Student: What catches my eye on this target is a tyrosine in a loop near the end of the chain, with a second tyrosine right behind it. Which protein is it, and what are we starting from?

Tutor: It is the [ribosomal protein bS18]-alanine N-acetyltransferase from Acholeplasma, or possibly one domain of it. A tyrosine like that offers a binder both a broad aromatic face and a polar hydroxyl. Bear in mind that the structures and the verdicts on binding here are all computed; none comes from an experiment.

Student: Then here are the sequences. The binder is an antibody Fv, with a heavy and a light chain, each numbered straight along the chain as shown.
Target: MIIKASKEYIKKIIEIELDALGHTLGESFFELEMDNPFSRIYLYEKDNEFVGYISLRIVDEKAELLNFGVKKLYQNQGIGQKIFSFVLEELKKEKVKTLILEVRSKNHTAIHFYQKFGGKKIHELKNYYGDDDAHIYLLEVK
Starting design: VH: QVQLQESGPGLVAPSQSLSITCTVSGFSLTNYGVNWVRQPPGKGLEWLGMIAKEGVTSYNSALKSRLSISKDNSKSQVFLKMNSLHTDDTARYYCARLQLLIPAYWGQGTTLTVSS VL: DIVLTQSPASLSASVGETVTITCRASGNVDYGLAWYQQKQGKSPQLLVYYASLLGDGVPSRFSGSGSGTQYSLKINSLQPDDFGSYYCQHSKDSVMTFGGGTKLEIK

Folding the sequences together gives this model.
Amino acid sequence: MIIKASKEYIKKIIEIELDALGHTLGESFFELEMDNPFSRIYLYEKDNEFVGYISLRIVDEKAELLNFGVKKLYQNQGIGQKIFSFVLEELKKEKVKTLILEVRSKNHTAIHFYQKFGGKKIHELKNYYGDDDAHIYLLEVK
Amino acid sequence: QVQLQESGPGLVAPSQSLSITCTVSGFSLTNYGVNWVRQPPGKGLEWLGMIAKEGVTSYNSALKSRLSISKDNSKSQVFLKMNSLHTDDTARYYCARLQLLIPAYWGQGTTLTVSS
Amino acid sequence: DIVLTQSPASLSASVGETVTITCRASGNVDYGLAWYQQKQGKSPQLLVYYASLLGDGVPSRFSGSGSGTQYSLKINSLQPDDFGSYYCQHSKDSVMTFGGGTKLEIK
Repeated sequence: MIIKASKEYIKKIIEIELDALGHTLGESFFELEMDNPFSRIYLYEKDNEFVGYISLRIVDEKAELLNFGVKKLYQNQGIGQKIFSFVLEELKKEKVKTLILEVRSKNHTAIHFYQKFGGKKIHELKNYYGDDDAHIYLLEVK
Repeated sequence: QVQLQESGPGLVAPSQSLSITCTVSGFSLTNYGVNWVRQPPGKGLEWLGMIAKEGVTSYNSALKSRLSISKDNSKSQVFLKMNSLHTDDTARYYCARLQLLIPAYWGQGTTLTVSS
Repeated sequence: DIVLTQSPASLSASVGETVTITCRASGNVDYGLAWYQQKQGKSPQLLVYYASLLGDGVPSRFSGSGSGTQYSLKINSLQPDDFGSYYCQHSKDSVMTFGGGTKLEIK
């Protein structure tokens, strides 16, 4: 079950971020982001627990992915694909043409995932993270 | 609303050190990196360096021996230090927030004059 | 280090004209090329990033193109507010360098 997030769920989003990503955008960020009319934040609920989320922004015909994660115990069950497919349909309804994102080059699982949805690498920055390169991926929304 | 504001000493003598502070609001330094760029009077833009959201720095190779960029995430401040100032370091100094690794949102800049 | 060469260094044009500014890189920058507008006395403003993506709020009469070492900024139907300086910038290998600039003046 996918729902649009509201401020009451900010702590649940942070729990997902810490579990899945090892870091968080933080409570102050989401307090402001929930009031941003260009923001889109969705939660995936399973068994009365929020186990995955995605955060992005839309301006005109472009979208930018901010964060995307599924709790470790719920990974490899198709939940990430369900979340991402839902968002791509929402972007299509809103006439968005491109989705752009940043990913670590050593995150082969995420890169393969984005490539499966038609994502293409358009740029990279060597040693951007100190221990890894940054890759920029562009997806065309069809 | 994303905002960046530079503050610095305005006037500094040659051979001294520069310290400029970039105070940010409307975003967290844990989520976005920041660049430093300068512009001498009547001249073009010159990139000085950046600090990534994770704290990794990168510098203009011609200036890196004199530059240091740091930040305090809790105070929403990024710091530029430059040692051994020359009159050629006279410029307007900007900080700019990265978006997808590109300097996208700029402060108003602060003028530094290096003069005896 | 990659050097960006902008052409022309200055350009005079009339309102309503279409102009093109070019940026040549000394090495491949893999679409990591941005364009900025700077009006006199103002901070730079992002126009184009990753060669062809428009910045937020940028009118569609601005367009970027190119790949590899050769990039262009095109401005269709110049408006009075478009006069100023234009800079290209690359972000290859965590080094960010600006071109020398192009000054666009009203004829």

Tutor: Your tyrosines are the target's Tyr128 and Tyr129. The starting antibody has no reliable predicted placement on the target, so at first there is no interface to describe. It serves as the first reference.

Student: The first round puts lysine in place of heavy Gln99, in CDR-H3. What happens?

Tutor: The result is a far better predicted binder, and it becomes the reference. A placement now emerges, with Lys99 just touching the target's Glu64. Glutamine is neutral, whereas lysine carries a positive charge opposite to glutamate's, which probably suits this spot, though so light a contact can't account for the whole gain.

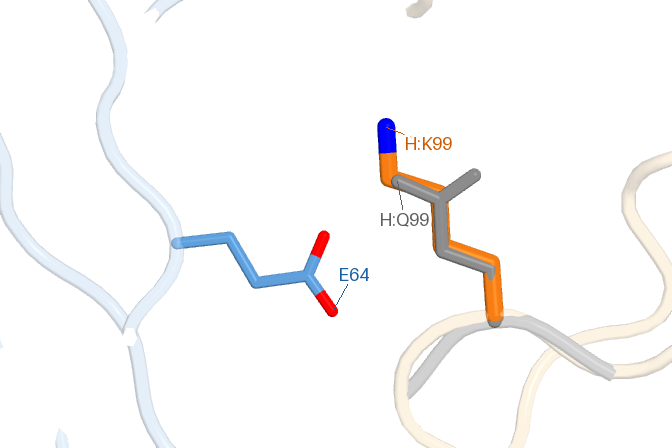
Close-up of lysine in place of heavy Gln99, with the old side chain in gray, the new one in orange and the target's Glu64 in blue. The close-ups each come from a single predicted structure, whose polar contacts are dashed; a bond that most other predictions lack is treated as absent in the text.

Student: Next is asparagine in place of light Ser94, in CDR-L3.

Tutor: That is a far poorer predicted binder, so Ser94 stays. In the reference, its side chain hydrogen-bonds to the backbone of the target's Lys126; with asparagine, no dependable placement remains. Asparagine is also polar and only somewhat larger, so the contacts don't really explain so steep a drop.

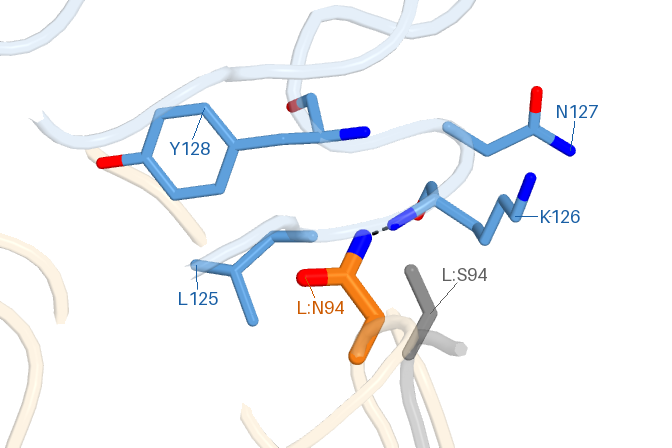
Close-up of asparagine in place of light Ser94, with the target's Leu125, Lys126, Asn127 and Tyr128.

Student: The following round makes four light-chain swaps at once: glutamine in place of Tyr31 in CDR-L1, and, in CDR-L3, tyrosine in place of Lys92, asparagine in place of Ser94 and isoleucine in place of Val95.

Tutor: Together they make a better predicted binder, and all four are carried forward. Gln31 keeps a light touch on the target's Ile122 but loses the one on His123. Tyr92 grazes Leu125, where Lys92 had no steady contact, and Asn94 now lies against Leu125 instead of bonding to Lys126. Position 95 has no steady contact either way, and heavy Leu101 loses its packing against Glu102. No single swap can claim the gain. We do learn that Asn94 is acceptable in this company, though not on its own in the earlier reference.

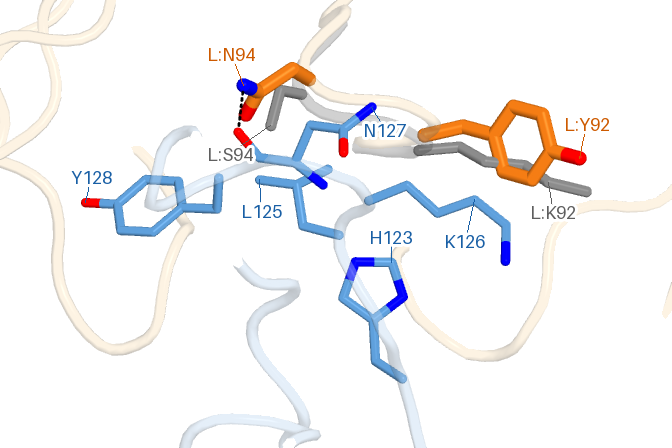
Close-up of asparagine in place of light Ser94 and tyrosine in place of light Lys92, with the target's His123, Leu125, Lys126, Asn127 and Tyr128.

Student: Now glycine in place of light Asp93, also in CDR-L3.

Tutor: This is predicted to bind far more poorly, and Asp93 is retained. It sits at the edge of the target's Leu125 and Lys126, touching both lightly. Glycine removes the negative charge beside that lysine, which is a likely part of the trouble, and the predicted placement falls apart.

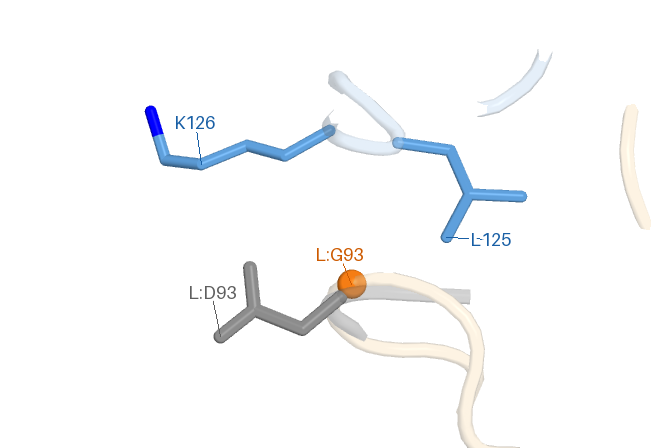
Close-up of glycine in place of light Asp93, laid onto the earlier design's pose, with the target's Leu125 and Lys126.

Student: Moving to CDR-H1, arginine replaces heavy Asn31.

Tutor: A far poorer predicted binder again, so asparagine remains. Asn31 nestles against the target's Leu25, while Arg31 ends up brushing Leu66 and Asn67. Heavy Lys53 gains packing on Tyr129 and light Asn94 a side-chain hydrogen bond to the backbone of Lys126, but light Tyr49 comes away from Lys62. Arginine's length and charge probably suit the spot by Leu25 less well than compact asparagine does.

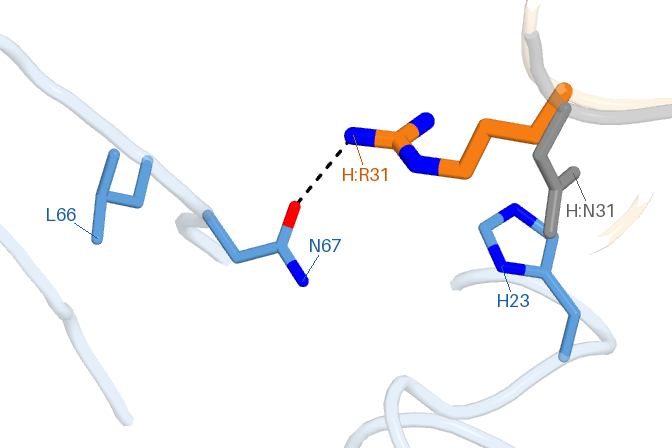
Close-up of arginine in place of heavy Asn31, with the old binder laid onto the new pose and the target's His23, Leu66 and Asn67.

Student: Back in CDR-H3, tyrosine in place of heavy Leu98?

Tutor: It turns out a far poorer predicted binder, and Leu98 is kept. The leucine rests on the target's Tyr128; with tyrosine there, the prediction finds no trustworthy placement. The larger ring may simply need more room than this spot offers.

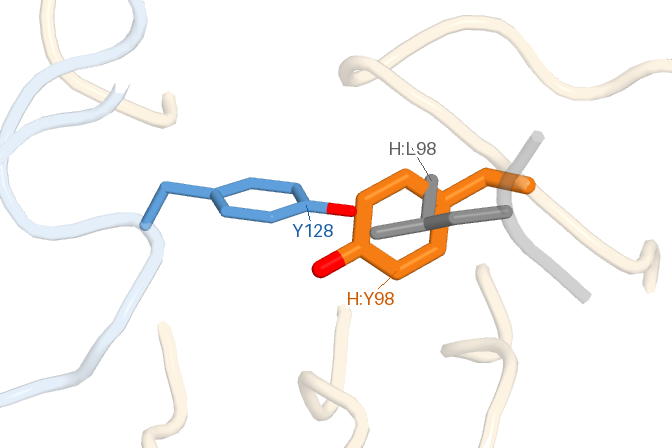
Close-up of tyrosine in place of heavy Leu98, with the target's Tyr128.

Student: What about serine in place of light Gly32, in CDR-L1?

Tutor: Predicted binding is far poorer, and the glycine stays. Gly32 just meets the target's His123, and with serine the modelled complex is no longer reliable. Even a small added side chain may crowd this point.

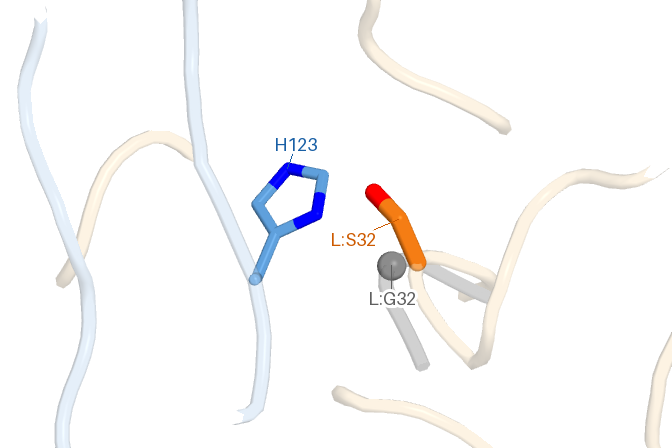
Close-up of serine in place of light Gly32, with the target's His123.

Student: Then tyrosine in place of light Asn94, the residue that came in with the group of four.

Tutor: The reference holds, as this version is a far poorer predicted binder. Asn94 lies against the target's Leu125, and replacing it with tyrosine costs the design its credible placement. Tyrosine is much bulkier, so size is a reasonable suspect.

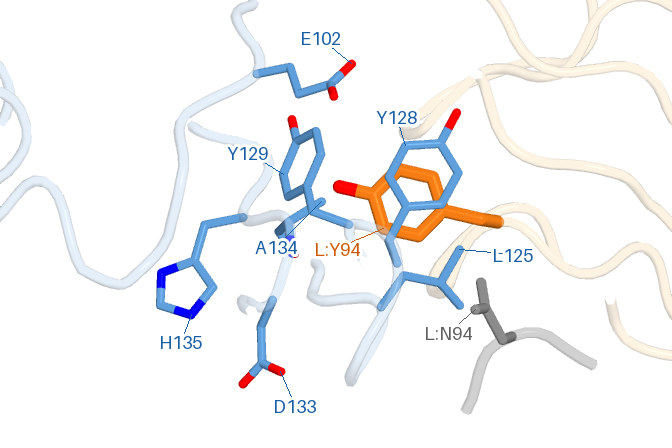
Close-up of tyrosine in place of light Asn94, laid onto the earlier design's pose, with the target's Glu102, Leu125, Tyr128, Tyr129, Asp133, Ala134 and His135.

Student: In CDR-H1, leucine in place of heavy Tyr32.

Tutor: Here too the predicted binder is far poorer, and Tyr32 survives. It only skims the target's Arg57, yet no convincing placement is left without it. Leucine lacks both the aromatic ring and the hydroxyl, either of which may matter, but so slight a contact doesn't explain so large a fall.

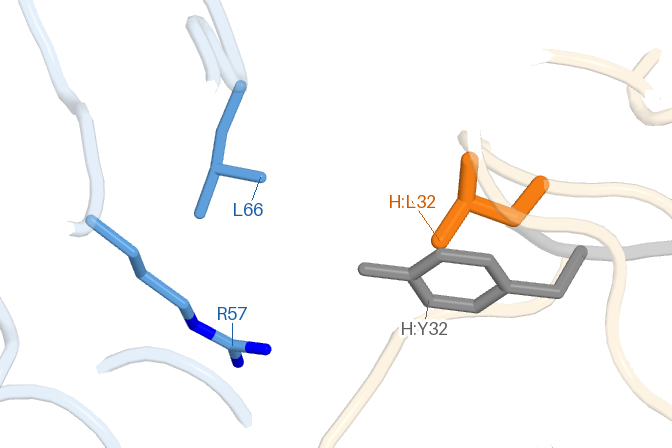
Close-up of leucine in place of heavy Tyr32, with the target's Arg57 and Leu66.

Student: Another round of four: isoleucine in place of heavy Val56 in CDR-H2, serine in place of light Gly32 in CDR-L1, asparagine in place of light Asp56 in CDR-L2 and aspartate in place of light Asn94 in CDR-L3.

Tutor: The set gives a far poorer predicted binder, and none of it is kept. In the reference, Val56 packs against the target's Gly130, Asp56 covers Val59 and forms a salt bridge with Lys62, Gly32 touches His123 and Asn94 meets Leu125. All of that goes when the placement is lost. Serine at 32 already fails alone, so it may be enough to sink the set; the other three can't be judged separately. Still, asparagine at 56 lacks the charge needed to pair with Lys62.

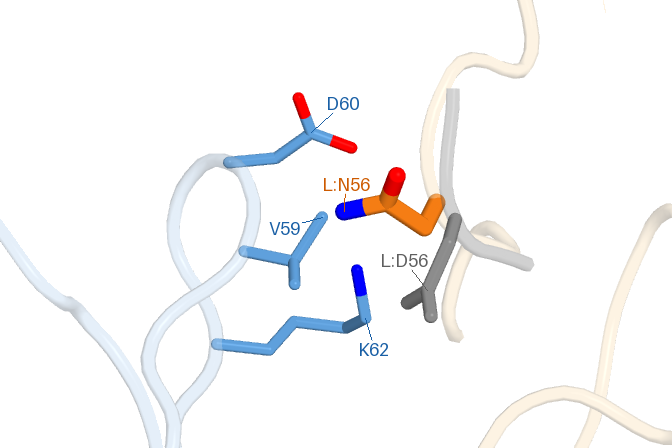
Close-up of asparagine in place of light Asp56, laid onto the earlier design's pose, with the target's Val59, Asp60 and Lys62.

Student: Glycine in place of light Ser91, in CDR-L3?

Tutor: That yields a far poorer predicted binder, so serine stays. Ser91 hydrogen-bonds to the target's His123 through its backbone, which glycine also has. The contacts therefore don't say why the placement disappears.

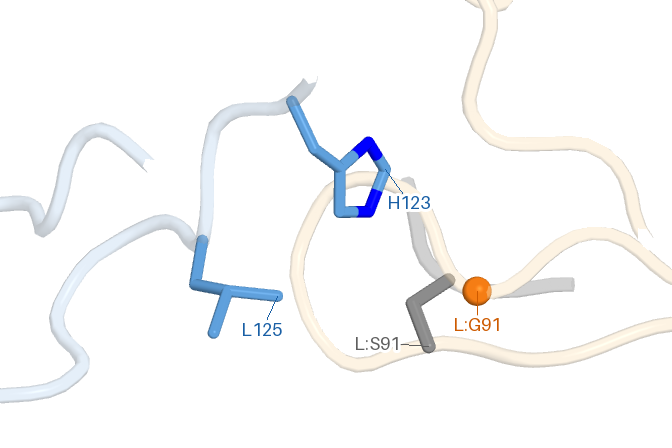
Close-up of glycine in place of light Ser91, with the target's His123 and Leu125.

Student: Now glutamate in place of heavy Leu98, in CDR-H3.

Tutor: This one is a better predicted binder, and Glu98 joins the reference. Leucine's packing on the target's Tyr128 gives way to a hydrogen bond with that same tyrosine. Heavy Lys99 now forms a full salt bridge with Glu64, and light Leu53 reaches Leu138, while heavy Leu100 leaves Ile136 and light Asn94 leaves Leu125. Glutamate is closer to leucine in size than tyrosine is, and it adds polarity, which may be why it is accepted here.

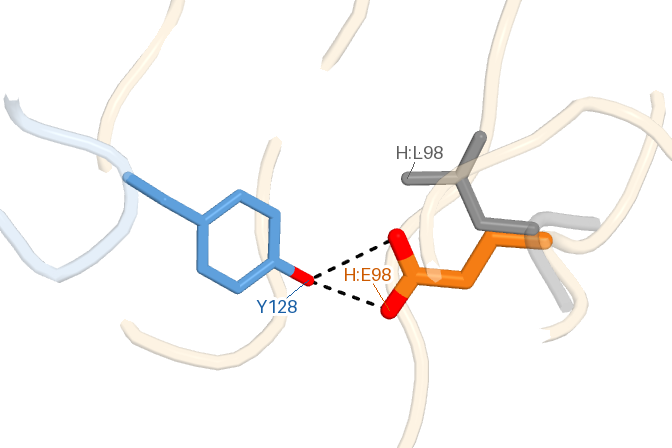
Close-up of glutamate in place of heavy Leu98, with the target's Tyr128.

Student: Serine returns in place of light Asn94.

Tutor: The two are about equal as predicted binders, so the reference keeps asparagine. Asn94's side chain hydrogen-bonds to the backbone of the target's Asn127, and Ser94's does the same with neighboring Lys126. Both are small and polar, and one bond seems to stand in for the other.

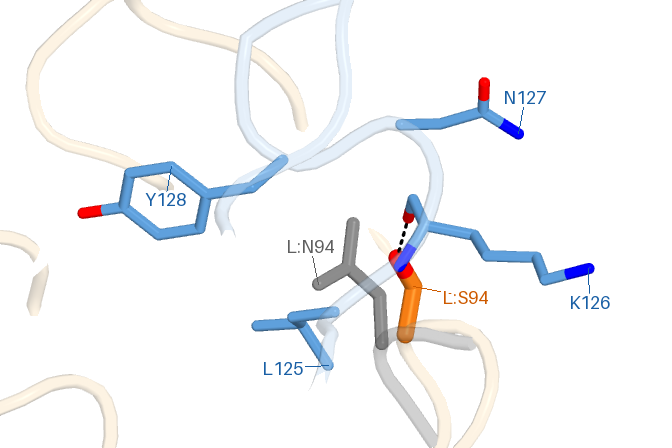
Close-up of serine in place of light Asn94, with the target's Leu125, Lys126, Asn127 and Tyr128.

Student: In CDR-L2, tyrosine in place of light Leu54.

Tutor: A poorer predicted binder, though the complex remains recognizable; Leu54 stays. Its backbone hydrogen bond to the target's Lys62 shrinks to a passing touch. Light Leu53 moves onto Lys62, but Tyr49 leaves it, Asp56 leaves Val59 and Gly57 drops a backbone hydrogen bond to Asp60. The bulk of tyrosine probably disturbs this stretch.

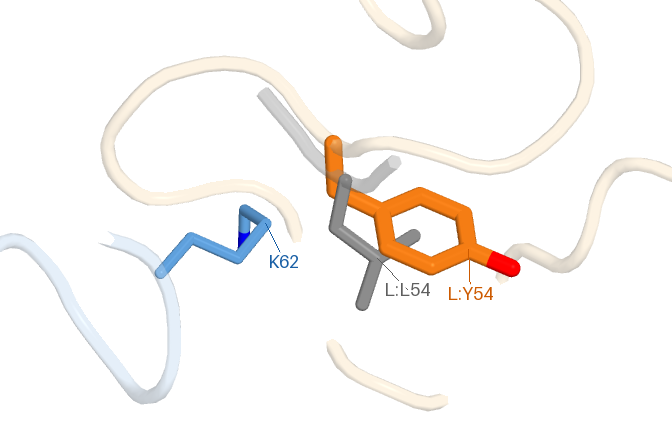
Close-up of tyrosine in place of light Leu54, with the target's Lys62.

Student: Also in CDR-L2, valine in place of light Ala51.

Tutor: The swap makes a better predicted binder and is adopted. Neither residue steadily contacts the target, so any effect is indirect. Elsewhere, heavy Leu100 packs on the target's Ile136, heavy Leu101 on Ala134, and light Asp30 hydrogen-bonds to His123, while light Leu53 lets go of Leu138. How valine brings this about, the contacts don't show.

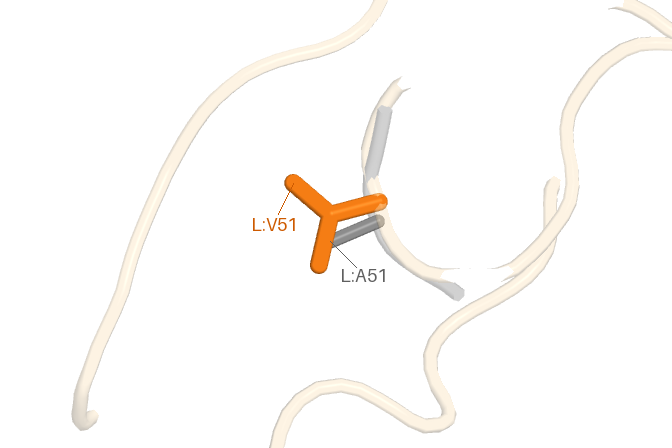
Close-up of valine in place of light Ala51, with no target residue close enough to be drawn.

Student: And glutamine in place of light Tyr49, a framework residue beside CDR-L2?

Tutor: It is a poorer predicted binder, and Tyr49 stays. The tyrosine lies over the target's Lys62, while glutamine has no steady contact. Heavy Lys53 and Glu98 also lose their packing on Tyr128, and Lys99 its salt bridge with Glu64. New contacts, heavy Leu101 on Glu102 and a backbone hydrogen bond from light Ser91 to His123, don't make up for that. Losing the aromatic ring over Lys62 is a plausible cause.

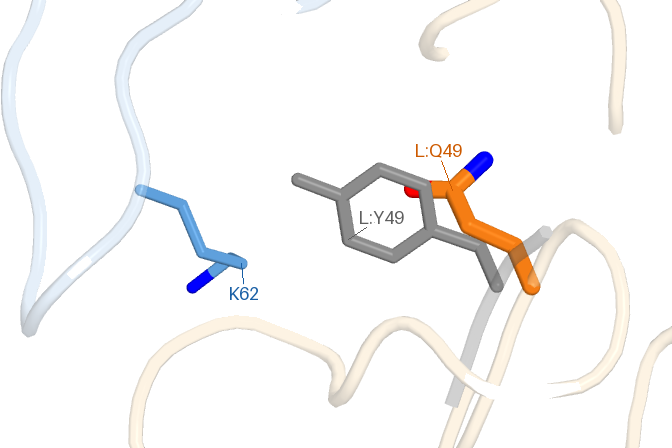
Close-up of glutamine in place of light Tyr49, with the target's Lys62.

Student: So which design comes out on top?

Tutor: The one carrying valine at light position 51, a far better predicted binder than the starting antibody. It also holds heavy Glu98 and Lys99 and light Gln31, Tyr92, Asn94 and Ile95.
Best design: VH: QVQLQESGPGLVAPSQSLSITCTVSGFSLTNYGVNWVRQPPGKGLEWLGMIAKEGVTSYNSALKSRLSISKDNSKSQVFLKMNSLHTDDTARYYCAREKLLIPAYWGQGTTLTVSS VL: DIVLTQSPASLSASVGETVTITCRASGNVDQGLAWYQQKQGKSPQLLVYYVSLLGDGVPSRFSGSGSGTQYSLKINSLQPDDFGSYYCQHSYDNIMTFGGGTKLEIK

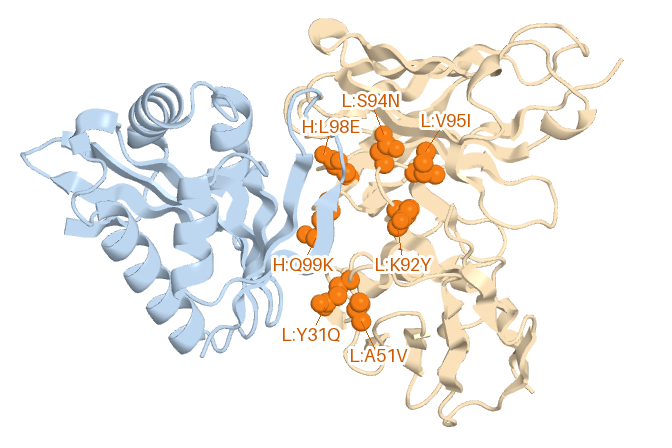
The whole final complex, with the target in pale blue, the binder in pale orange and the side chains that differ from the start as orange spheres.

Student: What does this target want from a binder, then?

Tutor: First, the predictions favor matched charges. Heavy Lys99 answers the target's Glu64, heavy Lys53 answers Glu102 and heavy Glu54 answers Arg104; on the light chain, Asp56 pairs with Lys62 and Asp93 with Lys126. Removing the charge at 93 is costly. At 56 the evidence is weaker, because that swap came with others. Heavy Arg97 sits near the target's Arg57, a like-charge pairing that no round tests.

Second, they favor greasy side chains in the middle. Heavy Leu100 and Leu101 and light Tyr50 cover a patch that includes Ile100, Ile122, Ala134 and Ile136. Around Tyr128 and Tyr129, heavy Met50, Ala52, Lys53 and Val56 supply packing, while Glu98 adds a hydrogen bond to Tyr128.

Third, they favor restraint in size. Tyrosine fares badly at heavy 98 and at light 94 and 54, and light 32 seems to want glycine. Light 94 suits a small polar residue, but serine and asparagine are interchangeable only in the later reference. Heavy 31 favors asparagine over arginine. Aromatic residues do belong at heavy 32 and light 49, where leucine and glutamine, respectively, do worse.

Finally, light Ser91 and Val51 are reminders that a position can matter to the prediction for reasons its own contacts don't reveal.